# Mutating a nanobody against ribonuclease VapC

Target, ribonuclease VapC from the Terrabacteria group: MTYLFDTDRAADWLNGRADARQLVTRLLPTGIAISAVSYAEIVEGILGGRDPAREEEGFQTFLRAIPVLGIDAAIARRTGELRLDLRRRGLGVNHRALDLFVAATALEHGLTLVTRNTRHYRDVPGLTLYQDA

Starting binder, a 123-residue nanobody: QVKLEESGGGSVQAGGSLRLSCAASGHTSGTVVMGWFRQVPGKEREGVARIYIANSNTWYADSVRDRFTISQDNAKNTVYLQMNSLKLEDTAIYYCTLILFDFSNGGELSDVWGQGTQVTVSS

Backbone model:
Amino acid sequence: MTYLFDTDRAADWLNGRADARQLVTRLLPTGIAISAVSYAEIVEGILGGRDPAREEEGFQTFLRAIPVLGIDAAIARRTGELRLDLRRRGLGVNHRALDLFVAATALEHGLTLVTRNTRHYRDVPGLTLYQDA
Amino acid sequence: QVKLEESGGGSVQAGGSLRLSCAASGHTSGTVVMGWFRQVPGKEREGVARIYIANSNTWYADSVRDRFTISQDNAKNTVYLQMNSLKLEDTAIYYCTLILFDFSNGGELSDVWGQGTQVTVSS
Repeated sequence: MTYLFDTDRAADWLNGRADARQLVTRLLPTGIAISAVSYAEIVEGILGGRDPAREEEGFQTFLRAIPVLGIDAAIARRTGELRLDLRRRGLGVNHRALDLFVAATALEHGLTLVTRNTRHYRDVPGLTLYQDA
Repeated sequence: QVKLEESGGGSVQAGGSLRLSCAASGHTSGTVVMGWFRQVPGKEREGVARIYIANSNTWYADSVRDRFTISQDNAKNTVYLQMNSLKLEDTAIYYCTLILFDFSNGGELSDVWGQGTQVTVSS
């Protein structure tokens, strides 16, 4: 695996956005995953959407190429370490609690995080953020 | 049209090994991922292993990590699944999968499945 897609980027592909399709075409050949956090947020969107059966079908096709990375004890421990480090630096943690699980998933798997919300992650030590060229 | 042909399934005692093969033929351009899913009757199919063709990056389900190894032979359009230290719970139908971009439809993903091969692990 090389990349971890955040919920926003995965949702953009599932919604058929042309820029998201181009991004996946570039990145999938070297490996894309999503976190369990993103899985949950996508399922919420599907079940609350206009056509859950069709959206679920699209999600299942996506998941055949793109695995879901669970939260194990190592990721949970990393999340706690990140929260403490950020708090000691005087930085907010509670407003982004789920984002820190996403960041910990990327760190534990050595992945580059692909997200539109780069400002939520720029202060996370050791995290590589994908930059469009 | 892409065709997948699996081989190497069969019966083995717990602790034993099997090697599955999957050969792709037909129009395979645009292939990005090959891998294996398995299904126990009455349950959902689950992902077992994936290999990303461009760089041989891999993914494994937690239940098979460190016991199973996926590899590729690009010259033969073939992937292999080496299954070691087999357990009773590994008994399933194993399906080879191939994921490719469908450029005729805006670069959407398309999946191809093999017919499946039975793996049976006995005590």

Residues are numbered sequentially along each chain, without an antibody numbering scheme. All structures and changes in binding were computed, not measured.

The site was largely helical. The binder's CDR3 loop lay against target Trp13, the stretch from Arg21 to Leu28, and Arg64, which also met the binder's framework. CDR2 reached the target's N-terminus, the region around Thr30, and Pro67. Each mutant was made from the best design so far and compared with it.

## Ile99Val/Gly107Pro

In CDR3, Ile99 rested against target Arg64 and Ala65, while Gly107 grazed target Thr25. Modeling suggested that, upon Ile99Val/Gly107Pro, the binder gained affinity. Valine kept isoleucine's partners, and proline brushed target Trp13. Proline restricts the backbone and may have steadied the loop, although neither mutation was tested alone. Both were carried forward.

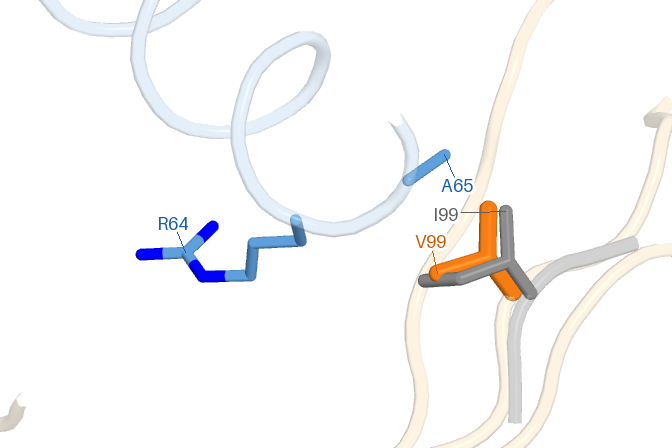
Ile99Val beside target Arg64 and Ala65, with the old side chain gray, the new one orange and target residues blue. Here and below, any dashes link polar atoms that lie close in one sampled model; the description keeps to bonds found in a majority of the models.

## Gly106Tyr

Gly106, in CDR3, had no lasting contact with the target. Carrying Gly106Tyr, the modeled complex appeared more stable. Tyrosine lay against target Leu14, Arg54 and Gly58 and hydrogen-bonded to the Leu14 backbone, while binder Pro107 gained a backbone hydrogen bond to target Trp13. The ring and hydroxyl probably gave the loop a new anchor. This mutation was kept.

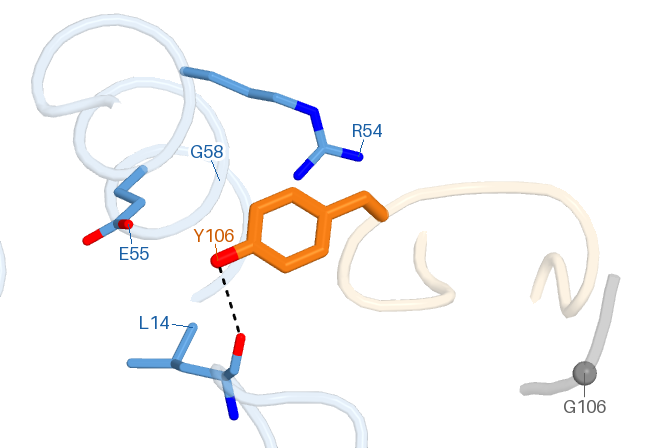
Gly106Tyr near target Leu14, Arg54, Glu55 and Gly58, with the old binder laid onto the new pose.

## Leu109Pro

Leu109, in CDR3, touched target Trp13 and Leu28. Due to Leu109Pro, the predicted interaction was severely undermined. Proline met target Trp13 and Thr61 but not Leu28, and binder Tyr106 lost its hydrogen bond to target Leu14. A shorter, rigid residue probably fitted this hydrophobic patch poorly and displaced its neighbors. The mutant was dropped.

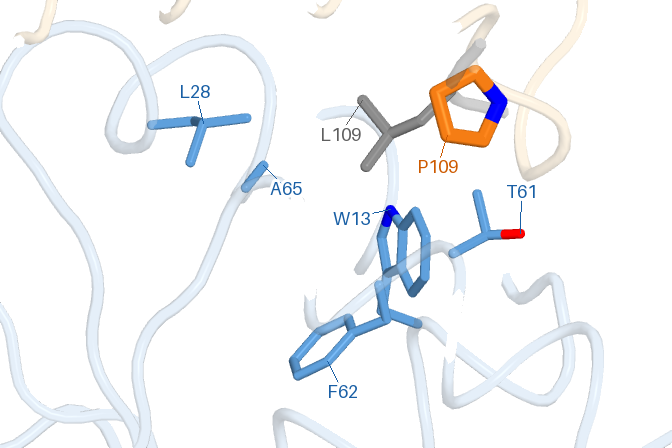
Leu109Pro among target Trp13, Leu28, Thr61, Phe62 and Ala65.

## Tyr106Asn

Tyr106 bridged target Leu14, Arg54 and Gly58. With Tyr106Asn present, the binder's hold was predicted to loosen. Asparagine only skimmed target Arg21, apparently unable to reproduce the ring's packing or its hydrogen bond. Tyrosine stayed.

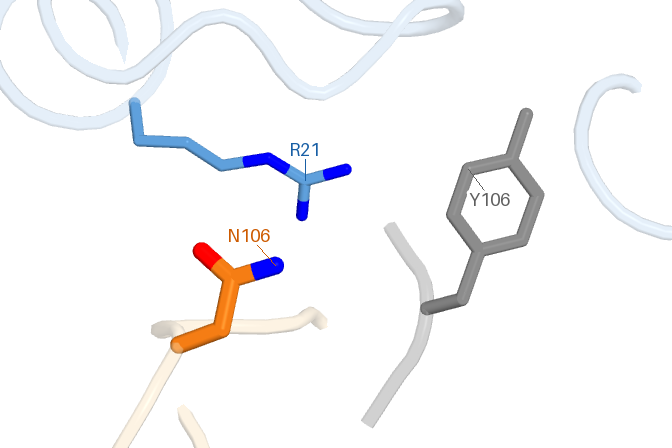
Tyr106Asn near target Arg21, with the old binder laid onto the new pose.

## Ala54Leu/Phe103Trp

Ala54, in CDR2, touched target Pro29, and Phe103, in CDR3, touched target Arg21. Modeling suggested that, upon Ala54Leu/Phe103Trp, the binder retained about the same affinity. Leucine still met Pro29, and tryptophan added target Thr25. The extra bulk seemed tolerated without benefit, so neither mutation was kept.

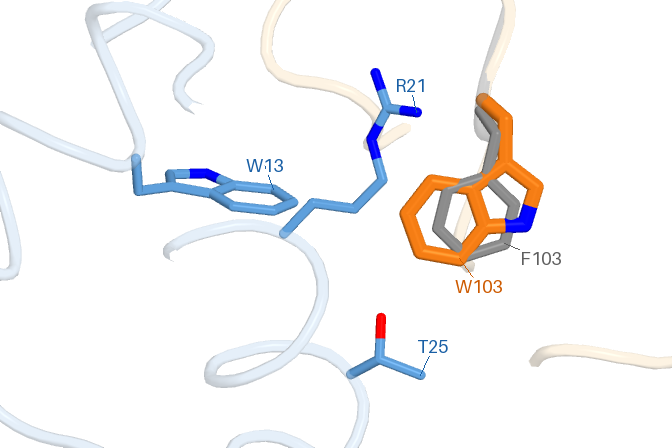
Phe103Trp beside target Trp13, Arg21 and Thr25.

## Tyr106Trp

This mutant enlarged the ring that spanned target Leu14, Arg54 and Gly58. Carrying Tyr106Trp, the modeled complex appeared far less stable and was rejected. Tryptophan lay instead against target Trp13, Gly16, Ala20, Arg21 and Val24, hydrogen-bonding to the Gly16 and Arg17 backbones. Binder Val99 lost target Arg64. The larger ring may have forced the loop to shift, a cost its new contacts did not repay.

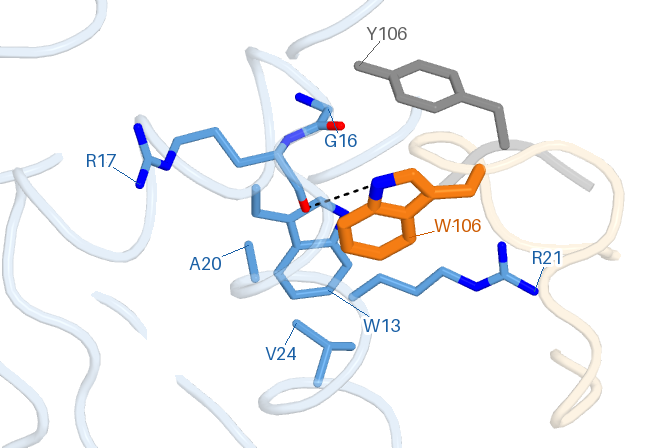
Tyr106Trp near target Trp13, Gly16, Arg17, Ala20, Arg21 and Val24, with the old binder laid onto the new pose.

## Phe101Leu/Phe103Leu

In CDR3, Phe101 covered target Val24, Thr25, Leu28 and Pro29, and Phe103 touched target Arg21. Due to Phe101Leu/Phe103Leu, the predicted interaction was undermined. Both leucines reached only Thr25, and binder Tyr106 lost its hydrogen bond to target Leu14. Reduced hydrophobic coverage was a plausible cause, and both phenylalanines stayed.

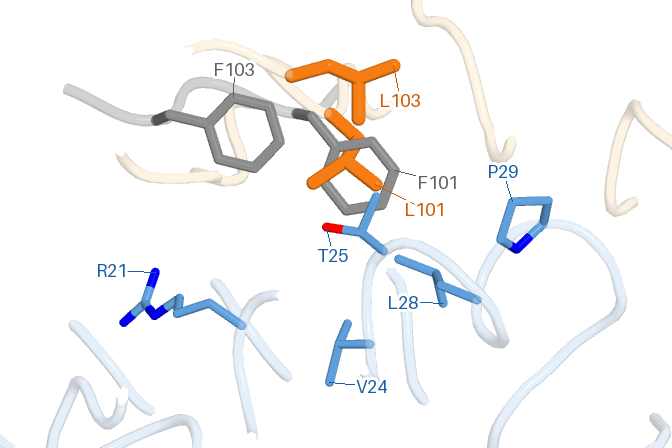
Phe101Leu/Phe103Leu along target Arg21, Val24, Thr25, Leu28 and Pro29.

## Val32Met/Trp59Phe

Val32, in CDR1, touched target Leu28, while Trp59, in CDR2, lay against target Met1 and Pro67. With Val32Met/Trp59Phe present, the hold was expected to loosen. Methionine added target Pro29 and phenylalanine added target Leu69, but binder Phe101 lost Pro29. The contacts did not clearly explain the decline, and the pair was dropped.

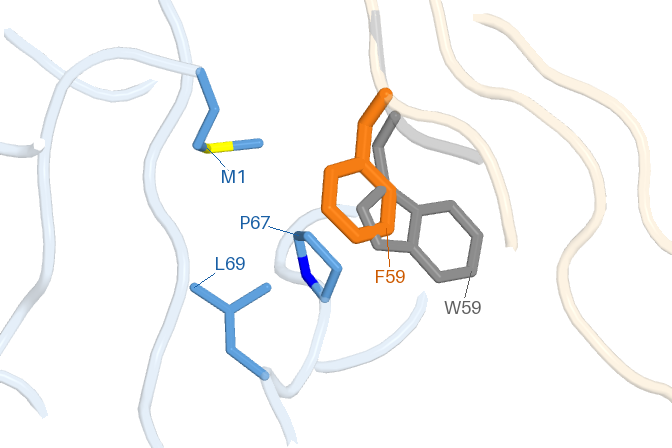
Trp59Phe beside target Met1, Pro67 and Leu69.

## Tyr106Arg/Leu109Ile

Tyr106 reached target Leu14, Arg54 and Gly58, and Leu109 met target Trp13 and Leu28. Modeling suggested that, upon Tyr106Arg/Leu109Ile, the binder lost affinity. Arginine hydrogen-bonded to the target Asn15 backbone without the ring's packing, and isoleucine traded Leu28 for target Thr61. Either could have been responsible, and neither was kept.

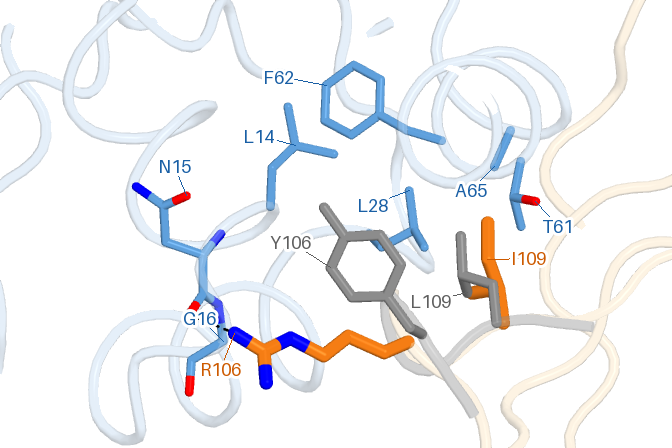
Tyr106Arg/Leu109Ile near target Leu14, Asn15, Gly16, Leu28, Thr61, Phe62 and Ala65.

## Val32Ile/Thr58Ser

Val32 touched target Leu28, and Thr58, in CDR2, grazed target Met1. Carrying Val32Ile/Thr58Ser, the modeled complex appeared much less stable and was rejected. The new residues kept the same partners, yet binder Tyr52 lost target Thr30, and binder Tyr106 lost target Arg54 and Gly58. The local contacts did not explain why such conservative mutations cost so much.

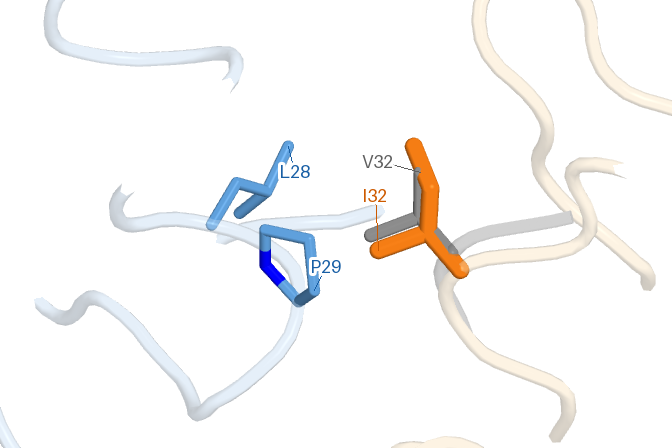
Val32Ile beside target Leu28 and Pro29.

## Arg50Leu/Glu108Tyr

Arg50, in CDR2, hydrogen-bonded to the backbones of target Leu63 and Arg64 and touched Pro67. Glu108, in CDR3, formed a salt bridge with target Arg21. Due to Arg50Leu/Glu108Tyr, the predicted interaction was reinforced. Leucine only brushed target Arg64, Ala65 and Pro67, while tyrosine lay against target Trp13, Gly16 and Arg21. Polar bonds must repay the cost of shedding water, so aromatic packing may have been worth more here, though the mutations were not separated. Both were carried forward.

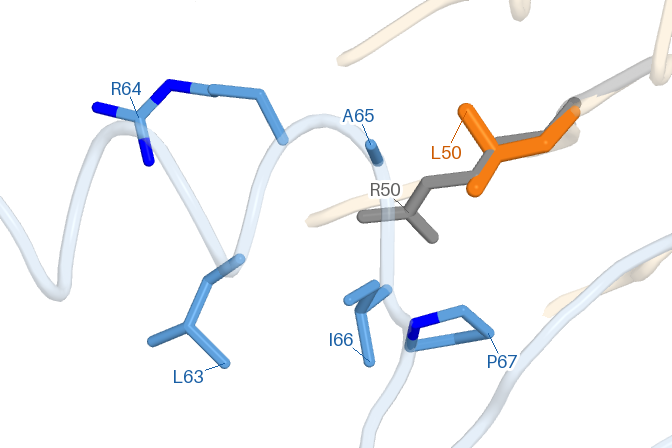
Arg50Leu beside target Leu63, Arg64, Ala65, Ile66 and Pro67.

## Phe103Ile/Tyr108Thr

Phe103 now only grazed target Thr25, while Tyr108 covered target Trp13, Gly16 and Arg21. With Phe103Ile/Tyr108Thr present, the hold was predicted to loosen. Isoleucine made no lasting contact, threonine missed Gly16, and binder Pro107 lost its hydrogen bond to Trp13. The rings may have supported the loop's shape, and both stayed.

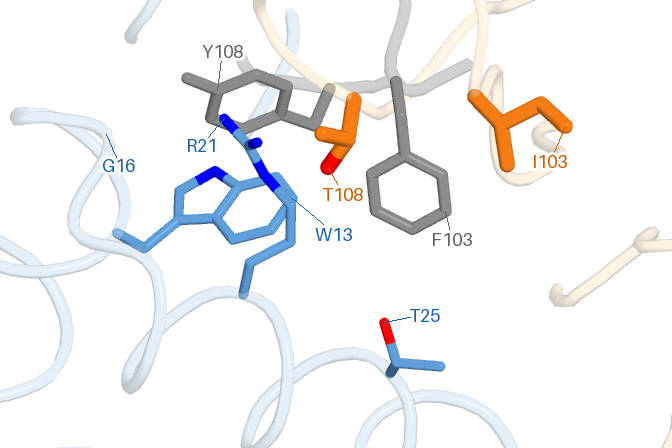
Phe103Ile/Tyr108Thr near target Trp13, Gly16, Arg21 and Thr25.

## Leu109Asn

Leu109 now rested against target Trp13 alone. Modeling suggested that, upon Leu109Asn, the binder lost much of its affinity. Asparagine left Trp13 and merely skimmed target Thr61, and CDR2 lost contacts with target Pro29 and Thr30. As with proline, removing leucine's hydrophobic bulk seemed to unsettle the wider interface. Leucine stayed.

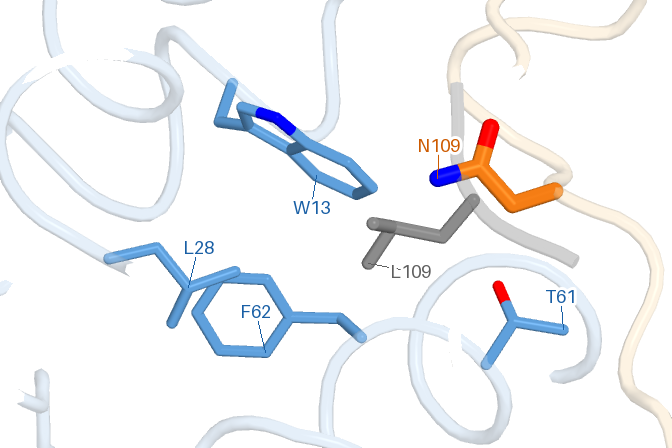
Leu109Asn among target Trp13, Leu28, Thr61 and Phe62.

## Tyr106Ile/Asp111Trp

Tyr106 hydrogen-bonded to target Leu14 and touched Arg54 and Gly58, while Asp111, in CDR3, formed a salt bridge with target Arg64. Carrying Tyr106Ile/Asp111Trp, the modeled complex appeared less stable. Isoleucine met target Leu14 and Gly16, and tryptophan met target Thr61 and Arg64. Losing either the hydrogen bond or the salt bridge could have mattered. The pair was dropped.

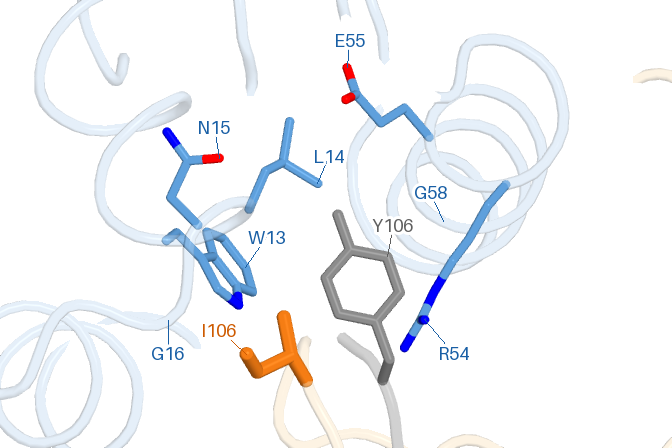
Tyr106Ile near target Trp13, Leu14, Asn15, Gly16, Arg54, Glu55 and Gly58.

## Leu50Phe/Tyr106Pro

Leu50 brushed target Arg64, Ala65 and Pro67, and Tyr106 spanned target Leu14, Arg54 and Gly58. Under Leu50Phe/Tyr106Pro, the predicted interaction was essentially undisturbed. Phenylalanine sat more firmly against leucine's partners, proline touched target Gly16, and binder Pro107 gained target Trp13 and Phe62. Better packing or a stiffer loop may have offset the missing tyrosine. The best design so far was unchanged.

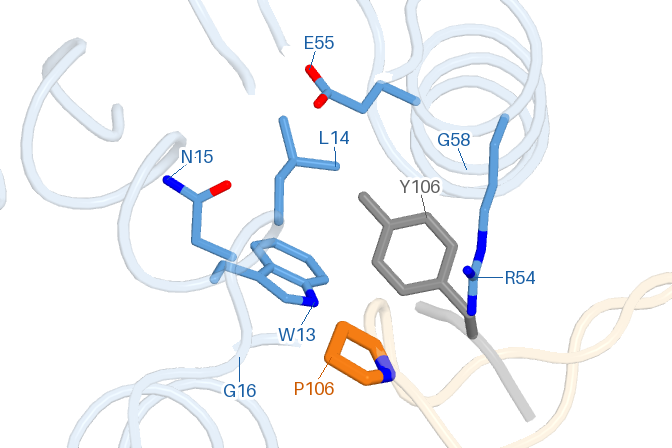
Tyr106Pro near target Trp13, Leu14, Asn15, Gly16, Arg54, Glu55 and Gly58.

## Val32Tyr/Tyr106Phe

Val32 touched target Leu28, and Tyr106 hydrogen-bonded to target Leu14 beside Arg54 and Gly58. With Val32Tyr/Tyr106Phe present, the hold was expected to loosen sharply. Tyr32 added target Pro29 and Ala65, while Phe106 touched Leu14 and Gly58 without the hydrogen bond. Crowding at position 32, the missing hydroxyl, or both could have been the cause. Neither mutation was kept.

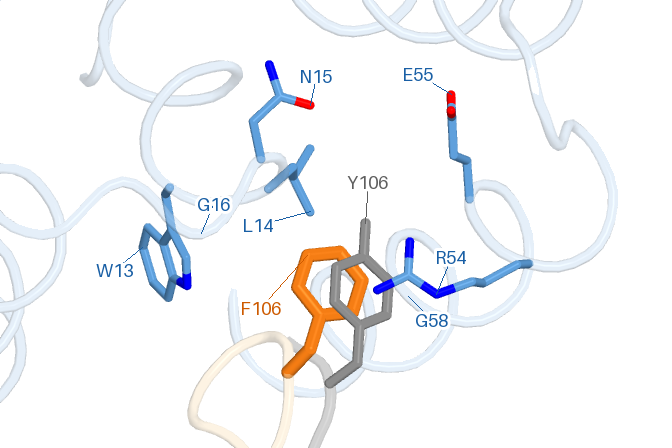
Tyr106Phe near target Trp13, Leu14, Asn15, Gly16, Arg54, Glu55 and Gly58.

## Phe101Asp

Phe101 covered target Val24, Thr25, Leu28 and Pro29. Modeling suggested that, upon Phe101Asp, the binder lost affinity. Aspartate hydrogen-bonded to Thr25 but gave up the packing, and its charge probably suited this mostly nonpolar surface poorly. Phenylalanine stayed.

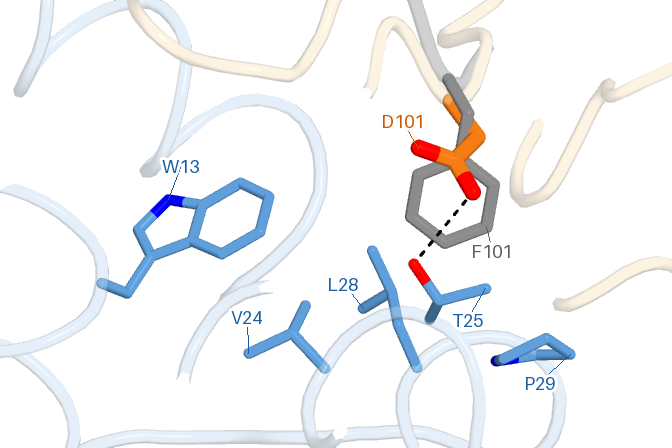
Phe101Asp near target Trp13, Val24, Thr25, Leu28 and Pro29.

## The final design

The best design overall carried Arg50Leu/Ile99Val/Gly106Tyr/Gly107Pro/Glu108Tyr. It was predicted to bind far better than the starting nanobody, with a confidently modeled interface.

Final sequence: QVKLEESGGGSVQAGGSLRLSCAASGHTSGTVVMGWFRQVPGKEREGVALIYIANSNTWYADSVRDRFTISQDNAKNTVYLQMNSLKLEDTAIYYCTLVLFDFSNYPYLSDVWGQGTQVTVSS

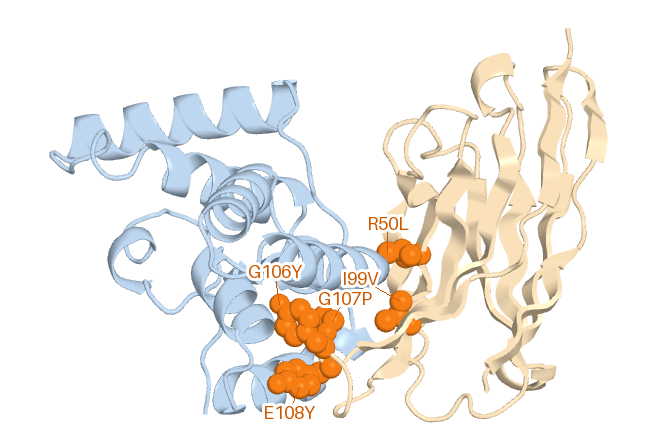
The whole final complex, with the target pale blue, the binder pale orange and side chains that differ from the start as orange spheres.

## What this target wants from a binder

The predictions favored a CDR3 that covered the target with well-fitted rings and hydrophobic side chains: Phe101 over target Val24 to Pro29, Leu109 against target Trp13, and Tyr106 hydrogen-bonded to the target Leu14 backbone. Tyr108 with Leu50, and Pro107 with Val99, were favored as pairs. The rest of the modeled interface rested on binder Phe37, Val99, Trp113 and the acidic Asp111 around target Arg64, and on Tyr52, Asn57 and Trp59 around the target's N-terminus, Thr30 and Pro67.

The predictions argued against proline or asparagine at binder position 109, aspartate at 101, and asparagine or tryptophan at 106. Every mutant that enlarged Val32 also fared worse, though always with a second mutation present. Above all, they favored side chains that added contact without displacing the rest of the interface.